Scientist: The serine of an Asp-Ser-Leu motif stands out at this site on our target, a carrier domain-containing protein from Planctomycetaceae.

The target sequence is: MPAPEAIEEAVRQSIAQVKADESLQPGLTDDFETYDIDSLDRMSIMLQVEQKLGISLENEDPNKLNTIQKYIDHITGM

The starting minibinder, 74 residues long, is: SRSFAEILEEARKKPGPVEVEVEHNGKTYVAELDRSTLLLRLYDAETGERITSSDVPLLMAFRDALAEKIAEEQ

How do they meet?

Colleague: All structures and binding effects here are computed rather than measured, so they may be mistaken. That serine, target Ser39, begins a helix bearing Leu40, Met43 and Leu47. The binder meets it with two helices and its third strand, whose backbone hydrogen-bonds to target Ser44. Each design mutates the best binder so far, the parent.

Scientist: What happens with leucine 42 to tyrosine, leucine 59 to methionine and arginine 63 to tyrosine?

Colleague: The predicted effect is strongly negative, with no reliable placement of the binder. In the parent's second helix, Leu59 rests on target Ser39 and Leu40, while Arg63 lies against target Met43 and forms a salt bridge with Glu50. Tyrosine lacks that positive charge, which may contribute.

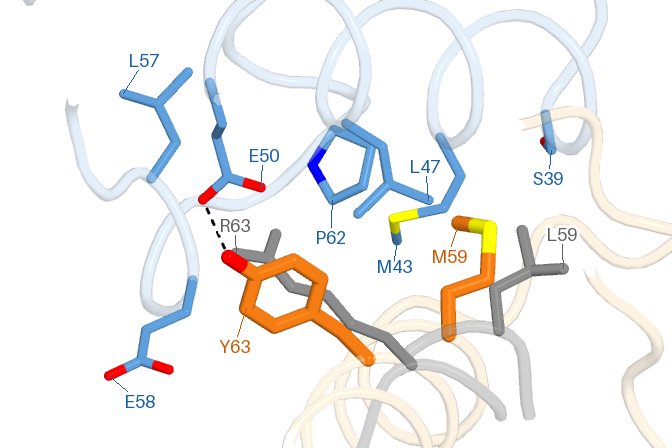
Arginine 63 to tyrosine and leucine 59 to methionine, old side chains gray and new orange, with target Ser39, Met43 and Glu50 in blue. Dashes in these pictures mark polar contacts in a single prediction; some don't hold up in repeat predictions, and the text doesn't count them.

Scientist: And leucine 8 to phenylalanine, leucine 42 to tyrosine and serine 53 to alanine?

Colleague: This scores far below the parent, and its docking is uncertain. Binder Leu8 normally touches target Leu47, while binder Leu42 and Ser53 graze target Leu40. The larger rings may fit poorly there.

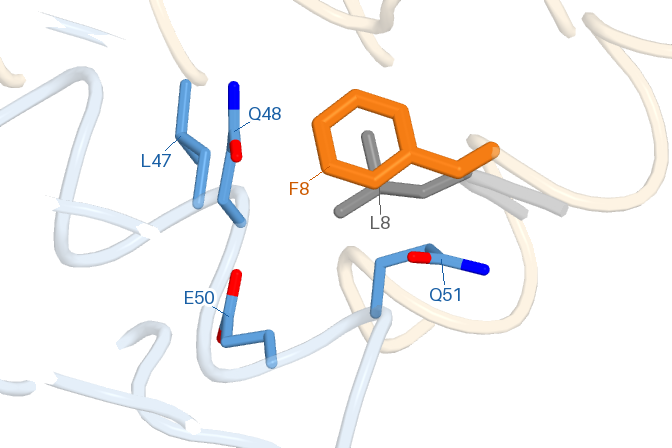
Leucine 8 to phenylalanine, near target Leu47 and Gln51.

Scientist: What about phenylalanine 4 to proline, threonine 52 to glycine and serine 54 to aspartate?

Colleague: Together they are expected to hurt. Binder Asp54 gains a hydrogen bond to target Ser39, but Gly52 loses the bond to target Asp38, and Pro4 gives up the ring's packing against target Leu47 and Glu50. Binder Leu8 and Leu40 also leave Leu47, so lost hydrophobic cover may outweigh the gains.

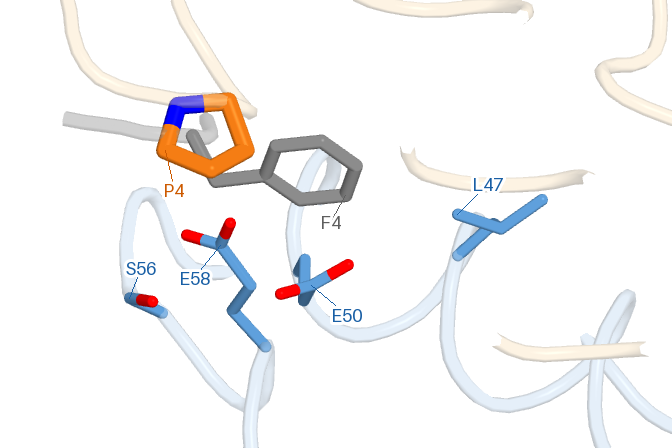
Phenylalanine 4 to proline, near target Leu47 and Glu50.

Scientist: Take arginine 12 to valine, leucine 59 to methionine and arginine 63 to lysine.

Colleague: That design is much less likely to bind, by the model, and has no dependable pose. The parent's Arg12 touches target Gln51, and its Arg63 bonds to both target Glu50 and the Glu58 backbone. Lysine keeps the charge but may not reach both partners as arginine's branched tip does.

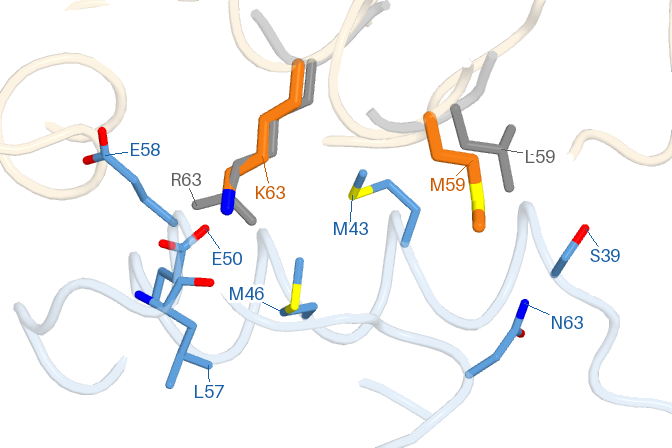
Arginine 63 to lysine and leucine 59 to methionine, near target Ser39, Glu50 and Glu58.

Scientist: And arginine 63 to lysine with leucine 38 to methionine and methionine 60 to leucine?

Colleague: These are predicted to be strongly deleterious, leaving the complex unresolved. In the parent, Leu38 lies against target Gln48 and Gln51, and Met60 against target Asn59. The recurring lysine is a suspect, though it is not isolated.

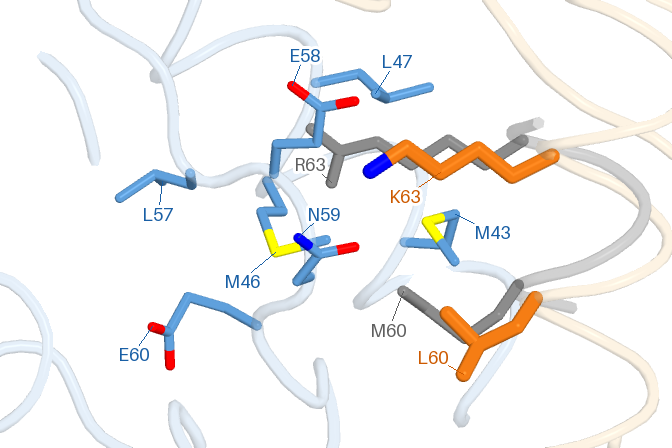
Arginine 63 to lysine and methionine 60 to leucine, near target Met43, Glu58 and Asn59.

Scientist: How about alanine 5 to arginine, leucine 38 to aspartate and leucine 59 to tyrosine?

Colleague: They are expected to hurt badly, and no trustworthy pose emerges. Binder Ala5 sits against target Gly54, where arginine may be too bulky. Aspartate also puts a short, charged side chain where leucine supplies packing.

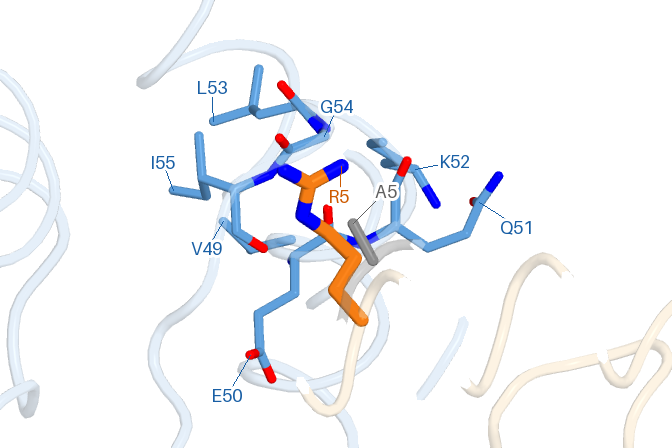
Alanine 5 to arginine, overlaid on the parent's pose, near target Gln51 and Gly54.

Scientist: Phenylalanine 4 to glutamate, leucine 59 to proline and arginine 63 to phenylalanine?

Colleague: The design scores far below the parent and cannot be placed reliably. It removes the salt bridge to target Glu50 and puts an acid where binder Phe4 touches that same glutamate. Proline may also disrupt the second helix.

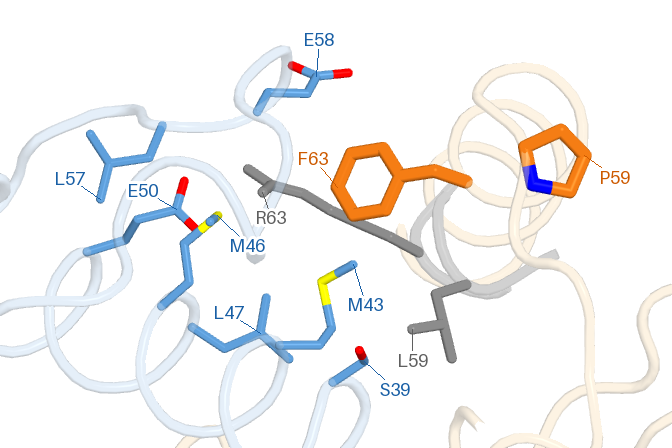
Arginine 63 to phenylalanine and leucine 59 to proline, overlaid on the parent's pose, near target Ser39, Met43 and Glu50.

Scientist: What of arginine 12 to methionine and threonine 28 to arginine?

Colleague: The predicted effect is positive, and this becomes the parent. Binder Met12 touches target Gln51 just as arginine does, position 28 makes no lasting target contact, and binder Leu8 slips off target Leu47. The contacts don't explain the gain.

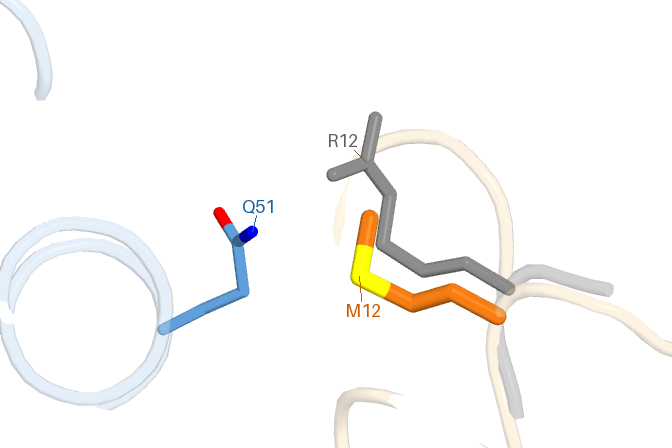
Arginine 12 to methionine, beside target Gln51.

Scientist: Then alanine 5 to serine and glutamate 9 to arginine?

Colleague: That pair is predicted to be deleterious. Binder Ala5 nestles against target Gly54 and Ile55, whereas serine only brushes the surface, and position 9 makes little contact either way. The looser fit may be responsible, although binder Leu8 regains target Leu47.

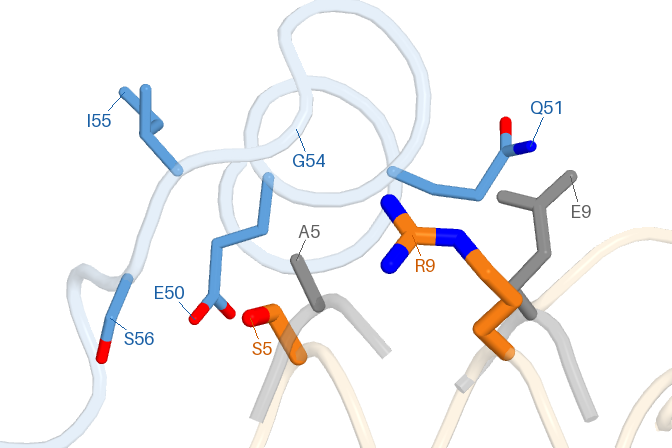
Alanine 5 to serine and glutamate 9 to arginine, near target Gln51, Gly54 and Ile55.

Scientist: And leucine 39 to lysine, leucine 40 to isoleucine and serine 53 to threonine?

Colleague: This scores above the parent, so all three carry forward. Binder Lys39 trades packing on target Val18 for a hydrogen bond to its backbone. Binder Ile40 keeps target Met43, Ser44 and Leu47 but leaves Leu40, and binder Thr53 stays peripheral. The binder also gains a backbone bond from Leu38 to target Ser44, and Leu8 packing against target Leu47 and Gln51. Isoleucine suits strands, so it might help seat this one.

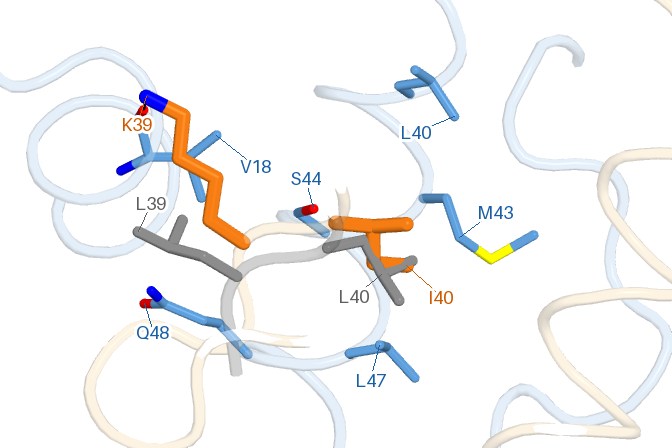
Leucine 40 to isoleucine and leucine 39 to lysine, near target Val18, Met43 and Ser44.

Scientist: What about serine 36 to alanine, methionine 60 to phenylalanine and lysine 69 to arginine?

Colleague: The set is predicted to be neutral, so the parent stays. Binder Phe60 adds target Glu60 to the existing Asn59 contact, without evident benefit. The other two positions have no stable contact before or after.

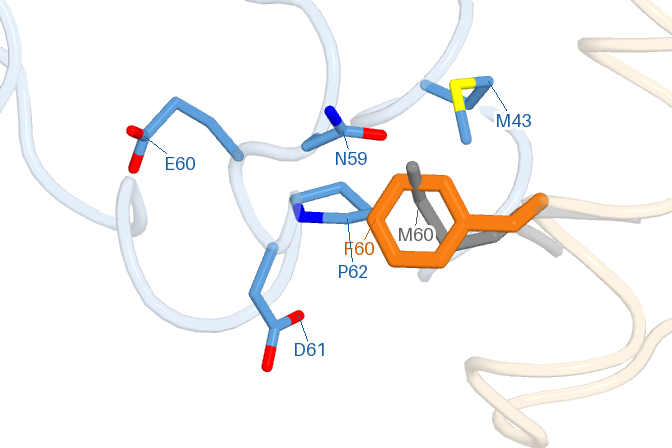
Methionine 60 to phenylalanine, near target Asn59 and Glu60.

Scientist: Leucine 38 to tyrosine with valine 56 to alanine?

Colleague: The predicted effect is strongly negative. Binder Tyr38 keeps leucine's contacts and reaches target Gln51, but binder Leu8 and Met12 lose that residue, perhaps displaced by the ring. Binder Lys39 loses its bond to target Val18, and Ala56 scarcely reaches target Asp61, where valine packs. New contacts with target Pro62 and Asn63 apparently don't compensate.

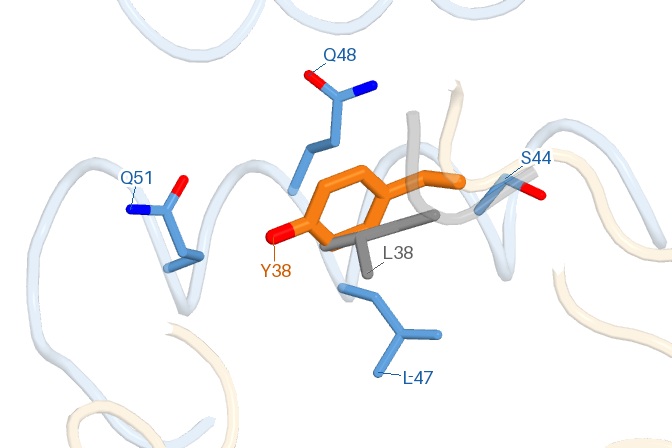
Leucine 38 to tyrosine, near target Leu47, Gln48 and Gln51.

Scientist: How do phenylalanine 4 to lysine, alanine 5 to serine and leucine 42 to glutamine fare?

Colleague: By the model, this design is much less likely to bind. Binder Ser5 gains a hydrogen bond to the target Gln51 backbone, and Gln42 meets target Leu40. However, binder Phe62 loses that leucine, and Lys4 lacks the ring's contact with target Leu47. Polar contacts seem poor replacements for this hydrophobic packing.

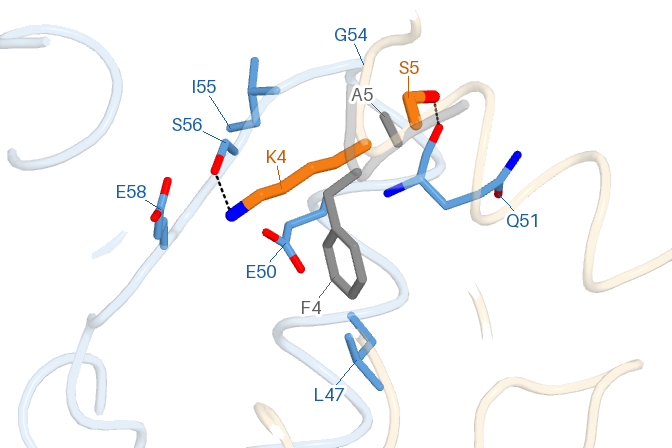
Alanine 5 to serine and phenylalanine 4 to lysine, near target Leu47, Glu50 and Gln51.

Scientist: And phenylalanine 4 to aspartate, leucine 38 to glutamate and phenylalanine 62 to tyrosine?

Colleague: They are expected to hurt greatly, with no credible docking. Two binder side chains covering target Leu47 become acids, probably unwelcome on a hydrophobic patch near Glu50. Tyrosine also adds a hydroxyl to the ring that meets target Leu40.

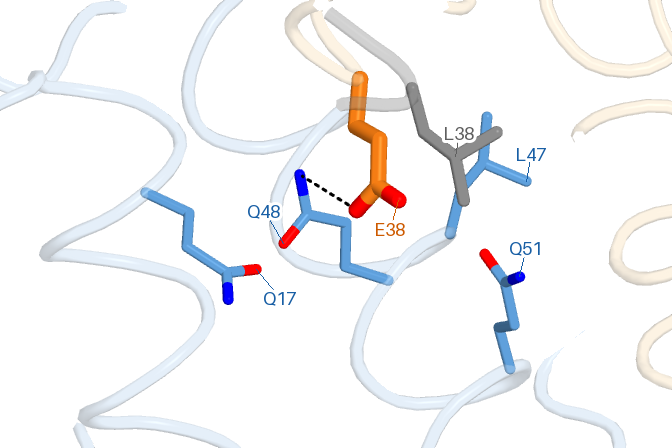
Leucine 38 to glutamate, near target Leu47 and Gln48.

Scientist: What about alanine 5 to leucine and serine 36 to asparagine?

Colleague: This scores far below the parent. Binder Leu5 keeps target Gly54 and adds Glu50, but binder Leu8 loses target Gln51, and binder Phe62 loses target Leu40. Position 36 still makes no firm contact, so I suspect the larger residue at 5 shifts the binder.

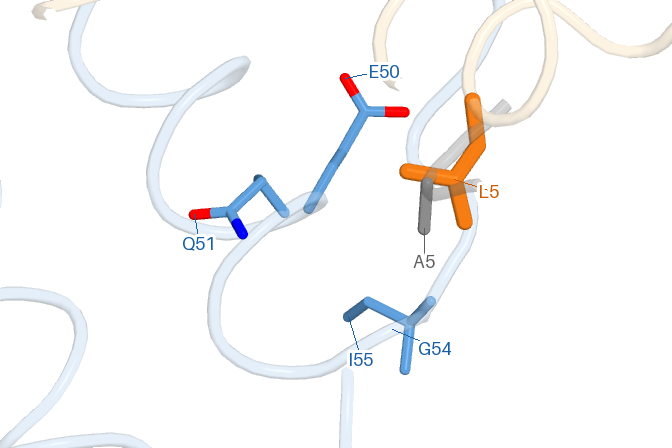
Alanine 5 to leucine, near target Glu50 and Gly54.

Scientist: Serine 54 to aspartate, methionine 60 to phenylalanine and aspartate 64 to serine?

Colleague: The combination is predicted to be beneficial and becomes the parent. Binder Asp54 turns a glancing contact with target Ser39 into a hydrogen bond, Phe60 spans target Asn59 and Glu60, and Leu42 settles against target Leu40. Position 64 has no steady contact, but removing its charge may ease repulsion from the acidic target loop. Since Phe60 also appears in a neutral design and Asp54 in a poorer one, no single mutation earns the credit.

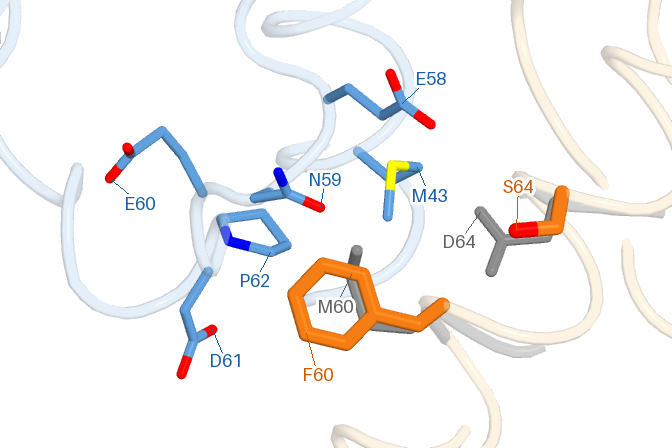
Methionine 60 to phenylalanine and aspartate 64 to serine, near target Glu58, Asn59 and Glu60.

Scientist: And leucine 8 to lysine with leucine 42 to tyrosine?

Colleague: The predicted effect is strongly negative, and the binder's position is uncertain. The parent's Leu8 covers target Leu47 and Gln51, and its Leu42 meets target Leu40. Charge at one and bulk at the other plausibly disturb that packing.

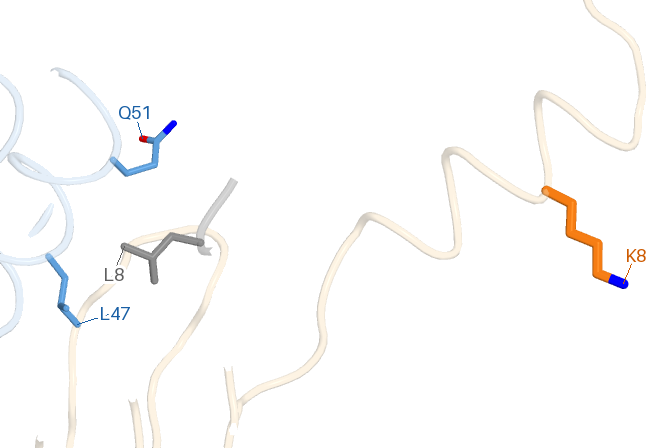
Leucine 8 to lysine, overlaid on the parent's pose, near target Leu47 and Gln51.

Scientist: Which design is best overall?

Colleague: The current parent, whose new residues are Met12, Arg28, Lys39, Ile40, Thr53, Asp54, Phe60 and Ser64. It scores far above the start, with a confidently predicted interface.

Its sequence is: SRSFAEILEEAMKKPGPVEVEVEHNGKRYVAELDRSTLKIRLYDAETGERITTDDVPLLFAFRSALAEKIAEEQ

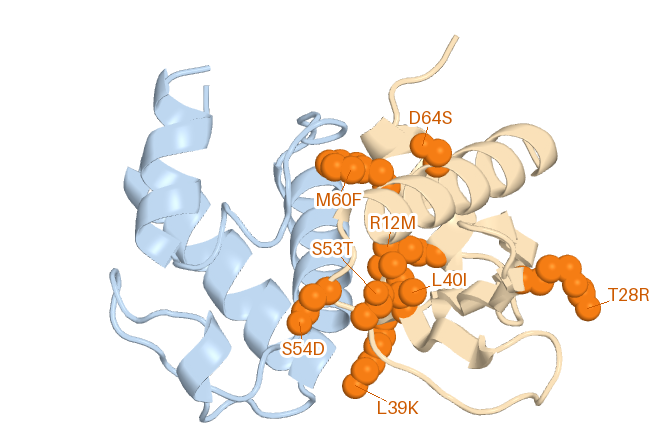
The final complex, target pale blue and binder pale orange, with side chains that differ from the start as orange spheres.

Scientist: So what does this target want from a binder?

Colleague: The predictions favor hydrophobic cover along its helix: binder Phe4, Leu8 and Leu38 on target Leu47, binder Ile40 on target Met43, and binder Leu42 and Phe62 on target Leu40. The binder's backbone at 37, 38 and 40 bonds to target Gln48 and Ser44, while Val56 and Phe60 lie along the acidic loop.

Around that core, they favor a small Ala5 against target Gly54 and matched polar partners: Arg63 for target Glu50, Asp54 for target Ser39, and Lys39 for the target Val18 backbone.

They disfavor designs that replace binder Arg63 or Leu59, put charge at 4, 8 or 38, enlarge position 5, or place tyrosine at 38 or 42. Because the mutations come in groups, each single-position preference remains an inference.